# Fitting a minibinder to a helical face of FolD

How can a small protein grip a surface made largely of alanines and charged side chains? This site on the bifunctional protein FolD poses that problem: its methyl groups offer only shallow hydrophobic contact, while the surrounding charges are already well served by water.

Target sequence: MTLILDGKAHAERMLAEVAAGVADRIARGHRPPCLAVVLVGEDPASHVYVRGKVADCARTGIRSVEHRLPAETPQADLEALVRTLNTDPAVDGILVQLPLPAGLDAKRVLHLLDPAKDVDGFHPVNQGLLLEGLPGLRPCTPSACMSLLKAHGIDPKGTRAVVLGRSEIVGKPMALMLLEAHATVTIAHSRTRDLPGLCREADILVAAVGRPGMVEGSWVKPGAVVIDVGINRVEDVALGERIFAADPARLATLKAKGGVLCGDVRYAEAALVAGAITPVPGGVGLLTRAGLMANTLQACR

Starting minibinder, 83 residues: SKDDRIIKVIIIEKDENGVVKKTIKYKNKKQVLKLLKELIEKDPSVRDKVEEFVRSVWGDDEEGSVLFLLVQVGGKFYVIYPA

Predicted complex (target, then binder):
Amino acid sequence: MTLILDGKAHAERMLAEVAAGVADRIARGHRPPCLAVVLVGEDPASHVYVRGKVADCARTGIRSVEHRLPAETPQADLEALVRTLNTDPAVDGILVQLPLPAGLDAKRVLHLLDPAKDVDGFHPVNQGLLLEGLPGLRPCTPSACMSLLKAHGIDPKGTRAVVLGRSEIVGKPMALMLLEAHATVTIAHSRTRDLPGLCREADILVAAVGRPGMVEGSWVKPGAVVIDVGINRVEDVALGERIFAADPARLATLKAKGGVLCGDVRYAEAALVAGAITPVPGGVGLLTRAGLMANTLQACR
Amino acid sequence: SKDDRIIKVIIIEKDENGVVKKTIKYKNKKQVLKLLKELIEKDPSVRDKVEEFVRSVWGDDEEGSVLFLLVQVGGKFYVIYPA
Repeated sequence: MTLILDGKAHAERMLAEVAAGVADRIARGHRPPCLAVVLVGEDPASHVYVRGKVADCARTGIRSVEHRLPAETPQADLEALVRTLNTDPAVDGILVQLPLPAGLDAKRVLHLLDPAKDVDGFHPVNQGLLLEGLPGLRPCTPSACMSLLKAHGIDPKGTRAVVLGRSEIVGKPMALMLLEAHATVTIAHSRTRDLPGLCREADILVAAVGRPGMVEGSWVKPGAVVIDVGINRVEDVALGERIFAADPARLATLKAKGGVLCGDVRYAEAALVAGAITPVPGGVGLLTRAGLMANTLQACR
Repeated sequence: SKDDRIIKVIIIEKDENGVVKKTIKYKNKKQVLKLLKELIEKDPSVRDKVEEFVRSVWGDDEEGSVLFLLVQVGGKFYVIYPA
């Protein structure tokens, strides 16, 4: 029947391999890899994300250093910190936690990072290296999706892959990685005519638009591999009644708890049609943190 | 079934010539539990981590929170996780 692409199990395997790589470095007499984490302001979600990343560092033997800055931090001070971290030989990776407070230019800060320390893989130099098929730090989410496919014996070579979404952090790099793996790739977005028809042609469908339940089961080619990158919180019961029509448990949770998480894909419908599918939660979202640890180790030569 | 899981064991150590050696083994539940018992006997300080790993992999908890183990015992690193 439908293969469930278990993101938790795969994320733990990725973290274990990172831990082995860190242990190897320490056994050779090298210092542990070091990740500098820059957190600006008081956004509660950002603090939760950073806490998780610091815990992953501890579990894998990566040293973490936190730089917590006030919400009112001037752009120039944030940039000065980044320049200091770029040149610090004890720092291997730099993570600037997004979103930044209003008034700060995130793109400017991310472009300032040394590409060799850009563990999120967002710097234009690293994106260009990916385009050229050259070694470099790659965006965590799409890299982890590719490793999830490989771990399940799913080879993109010769397949028709549709990437729904064209962001610089997920959609575009995902399309480039699928192309590198010899898929025939189409990138679709909000301006695409006949999205359902285009998605129906995909042997591999990647949903990365941030729209809860946008991809219906009828958009999925029978036997397709479905990778749902979206993580959405749904609180609107009327919306939930539409997108969870085939998912009474999730609808019940929405009604009882006032909110529920889902992907961009209507899982219950799509799972009846797909050959393999990632769940939400428990799919791609868990892989991003593991990918960040892998990039940090890679950055530490 | 959880009891049928194959467990990957990675051992990283320096040999007598100072060369780092990485050994990879695949073990069943019985073999892993024997190894984990031996590790606790050699270094009781790893007991809590080992027991948490065992509960996460084979316990009744629906949410296994720790699916890999990293410990250093007798100068060797052990990385242990379901394959």

Every structure and outcome here reflects a computer's prediction, not a laboratory measurement.

The binder lays its strands across a target helix bearing Ala16, Ala19, Ala20, Ala23 and Ala27, while a loop reaches toward target Arg59. Each mutant is made from the current lead, initially the starting design, and its changes carry forward only if it becomes the lead.

## The contact loop and the periphery

Ile12Pro + Leu67Ala + Phe68Leu alters a strand and a loop. Binder Ile12 rests on target Ala20, Ala23 and Asp24, Leu67 grazes target Glu12 and Arg59, and Phe68 covers target Leu15, Ala16, Ala19 and Arg59. This mutant is predicted to bind far less tightly than the current lead. No reliable bound arrangement emerges. Proline may disrupt the strand, and leucine may cover less than the ring, but their effects cannot be separated.

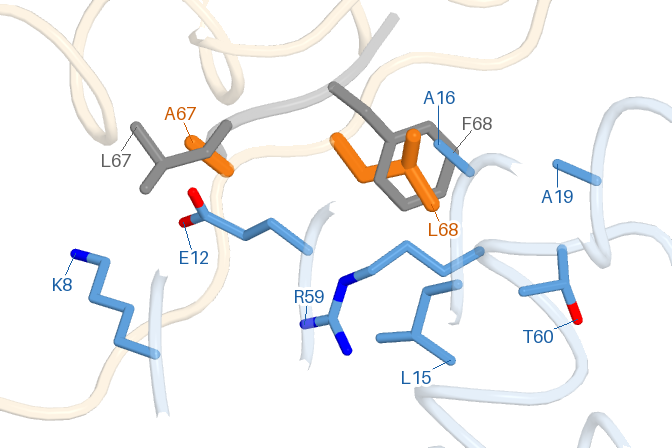
Phe68Leu and Leu67Ala, with old side chains gray and new ones orange, beside target residues in blue, including Leu15, Ala16 and Arg59. Here and below, any dashes link polar atoms that lie close in one sampled model; the text follows the consensus of the predictions, so the two can differ.

In Lys14Arg + Glu16Ser + Lys25Leu, only binder Lys14 starts with any contact, brushing target Ala27. The mutant's affinity is estimated to be higher than the current lead's, and it takes over. Binder Arg14 hydrogen-bonds to the backbone of target Ala27. Its guanidinium group plausibly suits the exposed carbonyls at this helix end, although the other changes may contribute.

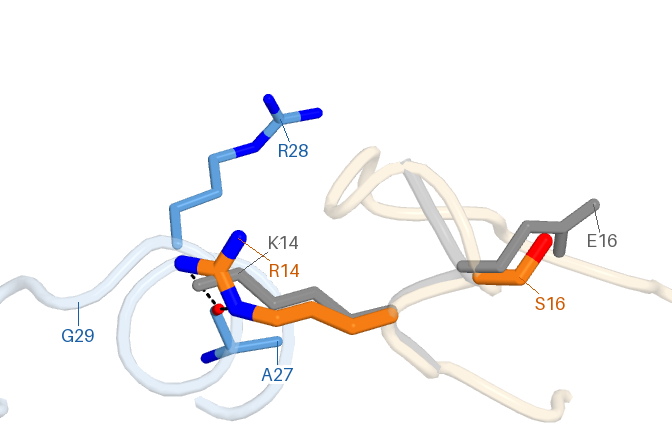
Lys14Arg and Glu16Ser, shown with target Ala27, Arg28 and Gly29.

Asn17Lys + Arg55Asn replaces loop and helix residues that make no lasting contact with the target. Relative to the current lead, it strengthens the predicted association, and both changes are kept. Neither new side chain engages the target. Binder Tyr81 regains the packing against target Glu17 seen at the start, but the contacts do not really explain the gain.

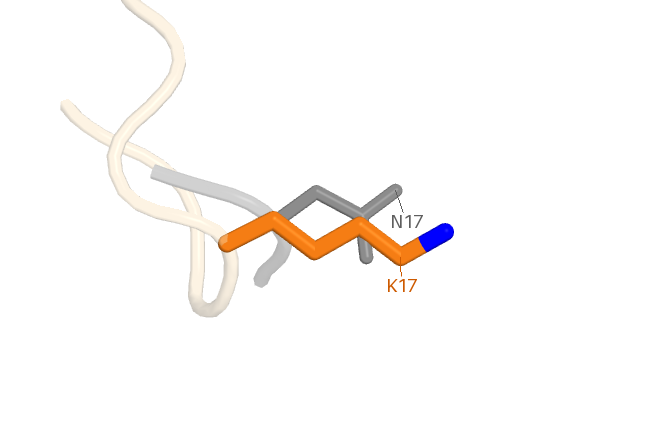
Asn17Lys, with no target residue near enough to draw.

## The aromatic side chains and their neighbors

Phe68Trp + Tyr81Arg changes the rings lying against target Leu15, Ala16 and Arg59 (Phe68) and target Arg13, Ala16 and Glu17 (Tyr81). The tyrosine also hydrogen-bonds to that glutamate. The pair is likely a large setback. The binder cannot be placed with confidence; tryptophan may be too bulky, or arginine a poor substitute for a ring beside positively charged target Arg13.

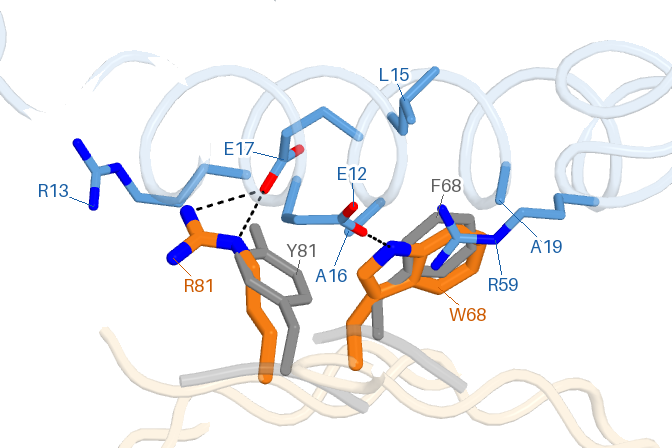
Phe68Trp and Tyr81Arg near target Arg13, Leu15, Ala16, Glu17 and Arg59.

Val20Thr + Phe68Tyr + Ala83Met involves the same phenylalanine, a valine nestled against target Ala27 and Arg28, and an alanine skimming target Arg13. This mutant is expected to bind far less tightly than the current lead. Binder Tyr68 retains the ring's packing and hydrogen-bonds to the backbone of target Arg59, Met83 stays marginal, and binder Val19 and Ser65 gain contacts. Thr20, however, disengages, suggesting that a polar group fits poorly in valine's place.

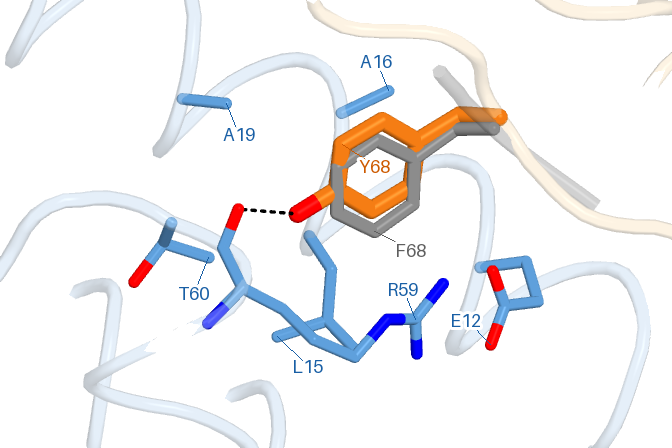
Phe68Tyr among target Leu15, Ala16, Ala19 and Arg59.

Glu62Pro + Leu70Asn replaces a glutamate with no stable target contact and a leucine that just reaches target Ala19, Arg59 and Thr60. Estimated affinity is higher than that of the current lead, so this mutant succeeds it. Binder Asn70 sits against target Ala19 and hydrogen-bonds to the backbone of target Arg59, while binder Phe77 gains contact with target Ala27. A well-placed amide may be worth more than a loose hydrophobic contact, though proline could also help by stiffening its loop.

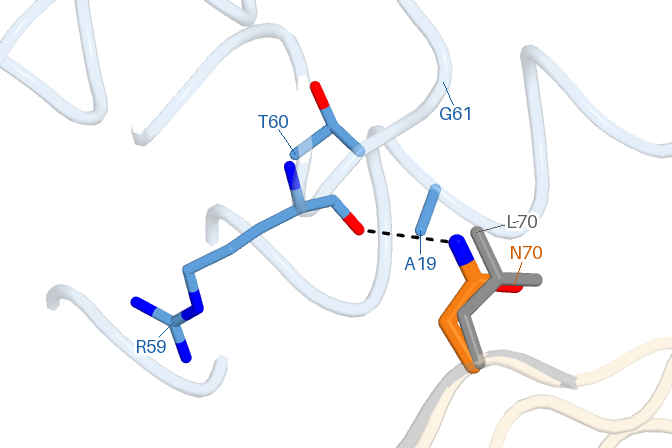
Leu70Asn beside target Ala19, Arg59, Thr60 and Gly61.

Ile12Pro + Val20Ile + Phe68Glu changes residues spread along the helix, over target Ala23, Ala27 and Leu15 respectively. Relative to the current lead, it greatly weakens the modelled association. No dependable complex is predicted. Proline again removes a strand's backbone hydrogen-bond donor, and glutamate brings charge to a largely nonpolar patch; either could be responsible.

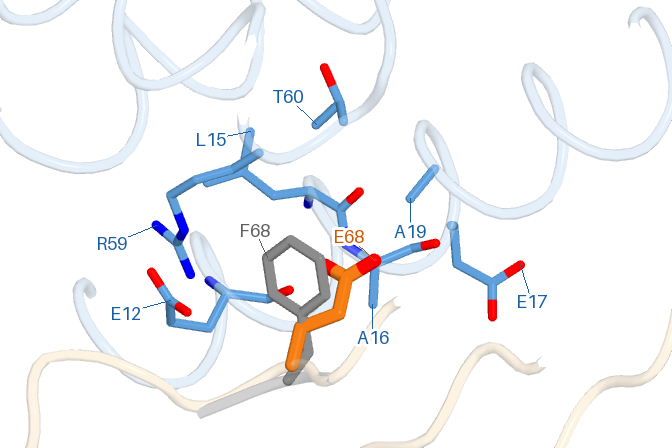
Phe68Glu, overlaid on the earlier design's pose, near target Leu15, Ala16 and Arg59.

## The strands across the helix

In Val20Ala + Glu63Asn + Ser65Lys, the valine contacts target Ala27 and Arg28, the glutamate grazes target Lys8, and the serine makes a backbone hydrogen bond to that lysine. The mutant is computed to bind far less tightly than the current lead. Binder Ala20 keeps the same partners, while Asn63 makes no steady contact. Binder Lys65 forms a salt bridge with target Glu12 but approaches target Arg59, and binder Arg14 loses a hydrogen bond that the lead makes to the backbone of target Arg28. Repulsion and thinner packing may outweigh the new ion pair.

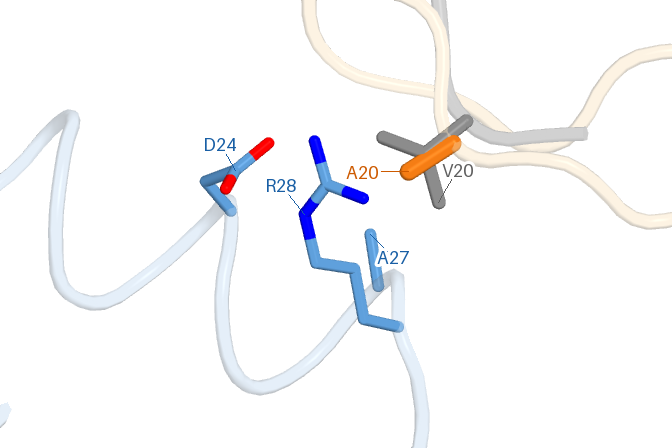
Val20Ala facing target Asp24, Ala27 and Arg28.

Lys8Asp + Val20Trp alters that same valine and the binder lysine that forms a salt bridge with target Glu17. Affinity is estimated to be far below the current lead's. The bridge disappears. Binder Trp20 touches target Ala27 and hydrogen-bonds to its backbone, but binder Arg14 loses its bonds to the helix end and Ile12 leaves target Ala20. Both charge reversal and crowding are plausible causes.

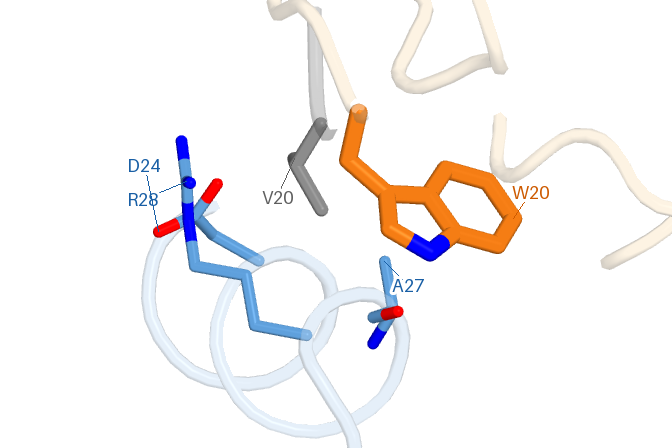
Val20Trp beside target Asp24, Ala27 and Arg28.

Asn70Pro + Val79Met replaces the amide bonded to target Arg59 and a valine seated on target Ala16, Ala19 and Ala20. It is likely a major setback. The prediction settles on no trustworthy arrangement. Proline cannot donate the amide's hydrogen bond, and methionine may be too long where the sheet approaches the alanines.

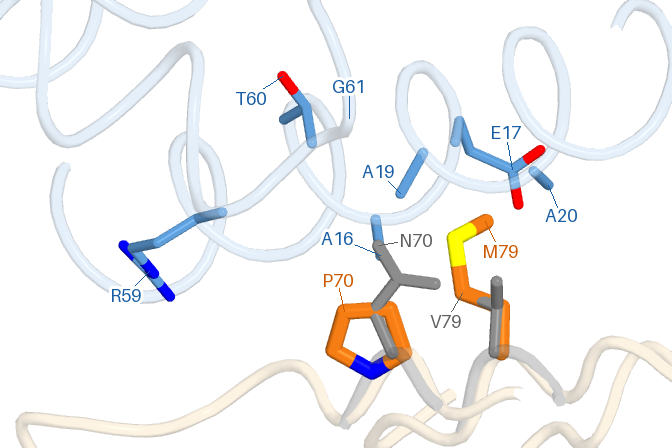
Val79Met and Asn70Pro, overlaid on the earlier design's pose, near target Ala16, Ala19, Ala20 and Arg59.

## The loop around binder Phe68

Lys8Arg + Phe68Met + Tyr81Gly changes both partners of target Glu17 and the ring over target Leu15. Relative to the current lead, it sharply weakens the predicted association. Binder Arg8 preserves the salt bridge and Met68 covers the ring's patch, but Gly81 offers no contact, and Arg14 lets go of target Arg28. Losing the tyrosine is a reasonable, unproven explanation.

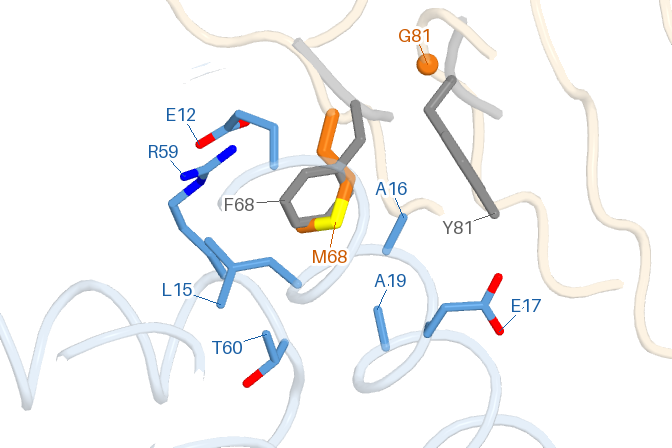
Phe68Met and Tyr81Gly with target Glu12, Leu15, Ala16, Glu17 and Arg59.

Phe68Leu + Pro82Ser changes that ring and a proline lightly touching target Arg13. The pair is likely a large step backward. Binder Leu68 reaches target Leu15 and Ala16 but not Arg59, Ser82 makes no steady contact, and binder Lys8 and Tyr81 both release target Glu17. The smaller side chain may shift the binder, or proline may have held the neighboring tyrosine in place.

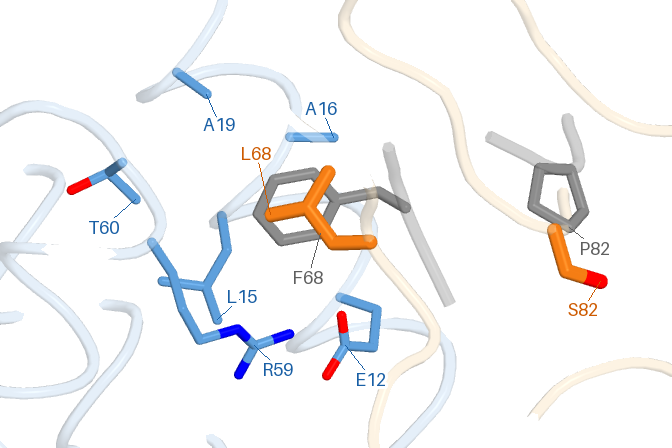
Phe68Leu and Pro82Ser with target Leu15, Ala16 and Arg59.

Ser65Gln + Phe68Tyr replaces the serine bonded to target Lys8 and the ring spanning target Leu15, Ala16 and Arg59. This mutant is predicted to bind less tightly than the current lead. Binder Gln65 hydrogen-bonds to target Glu12, and Tyr68 packs more broadly and bonds to the backbone of target Arg59, yet binder Arg14 loses target Arg28. New hydrogen bonds may not repay that loss and the cost of shedding water.

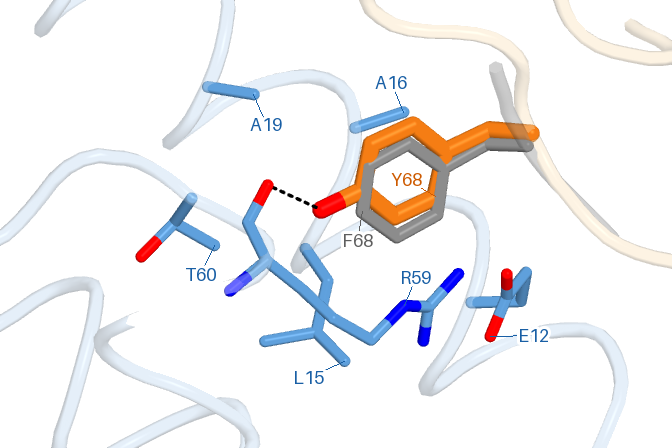
Phe68Tyr near target Glu12, Leu15, Ala16, Ala19 and Arg59.

Val66Met + Ala83Pro changes residues with only glancing contacts, the valine to target Glu12 and Arg59 and the alanine to target Arg13. Its affinity is estimated to be much lower than the current lead's. No convincing placement is found, a result those slight contacts do not explain.

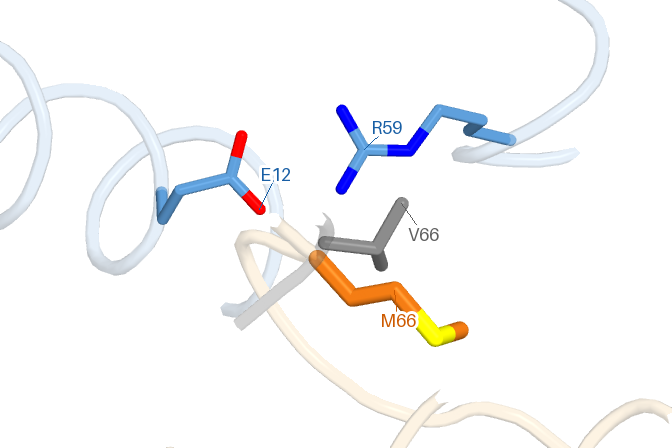
Val66Met, overlaid on the earlier design's pose, beside target Glu12 and Arg59.

## The interface as a whole

The best design carries Lys14Arg + Glu16Ser + Asn17Lys + Lys25Leu + Arg55Asn + Glu62Pro + Leu70Asn and is predicted to bind far better than the start.

Final sequence: SKDDRIIKVIIIERDSKGVVKKTILYKNKKQVLKLLKELIEKDPSVRDKVEEFVNSVWGDDPEGSVLFLNVQVGGKFYVIYPA

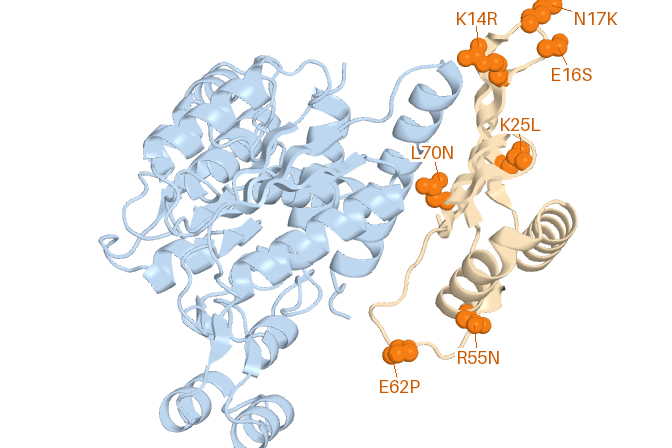
The final complex, with the target pale blue, the binder pale orange and side chains that differ from the start as orange spheres.

The predictions favor a close-fitting nonpolar sheet over the target's alanines, supplied by binder Ile10, Ile12, Val20, Phe77 and Val79. They favor keeping binder Phe68 over target Leu15 and Ala16, with binder Tyr81 and a positive charge at binder position 8 meeting target Glu17. At the rim they favor donors to the target's backbone: Arg14 for target Ala27 and Arg28, and Asn70 for target Arg59.

They disfavor mutants that put proline into the contacting strands, resize or polarize binder Val20, replace binder Phe68 or Tyr81, or gain polar contacts at the expense of existing ones. Because every change is tested alongside others, each preference for a single position remains an inference.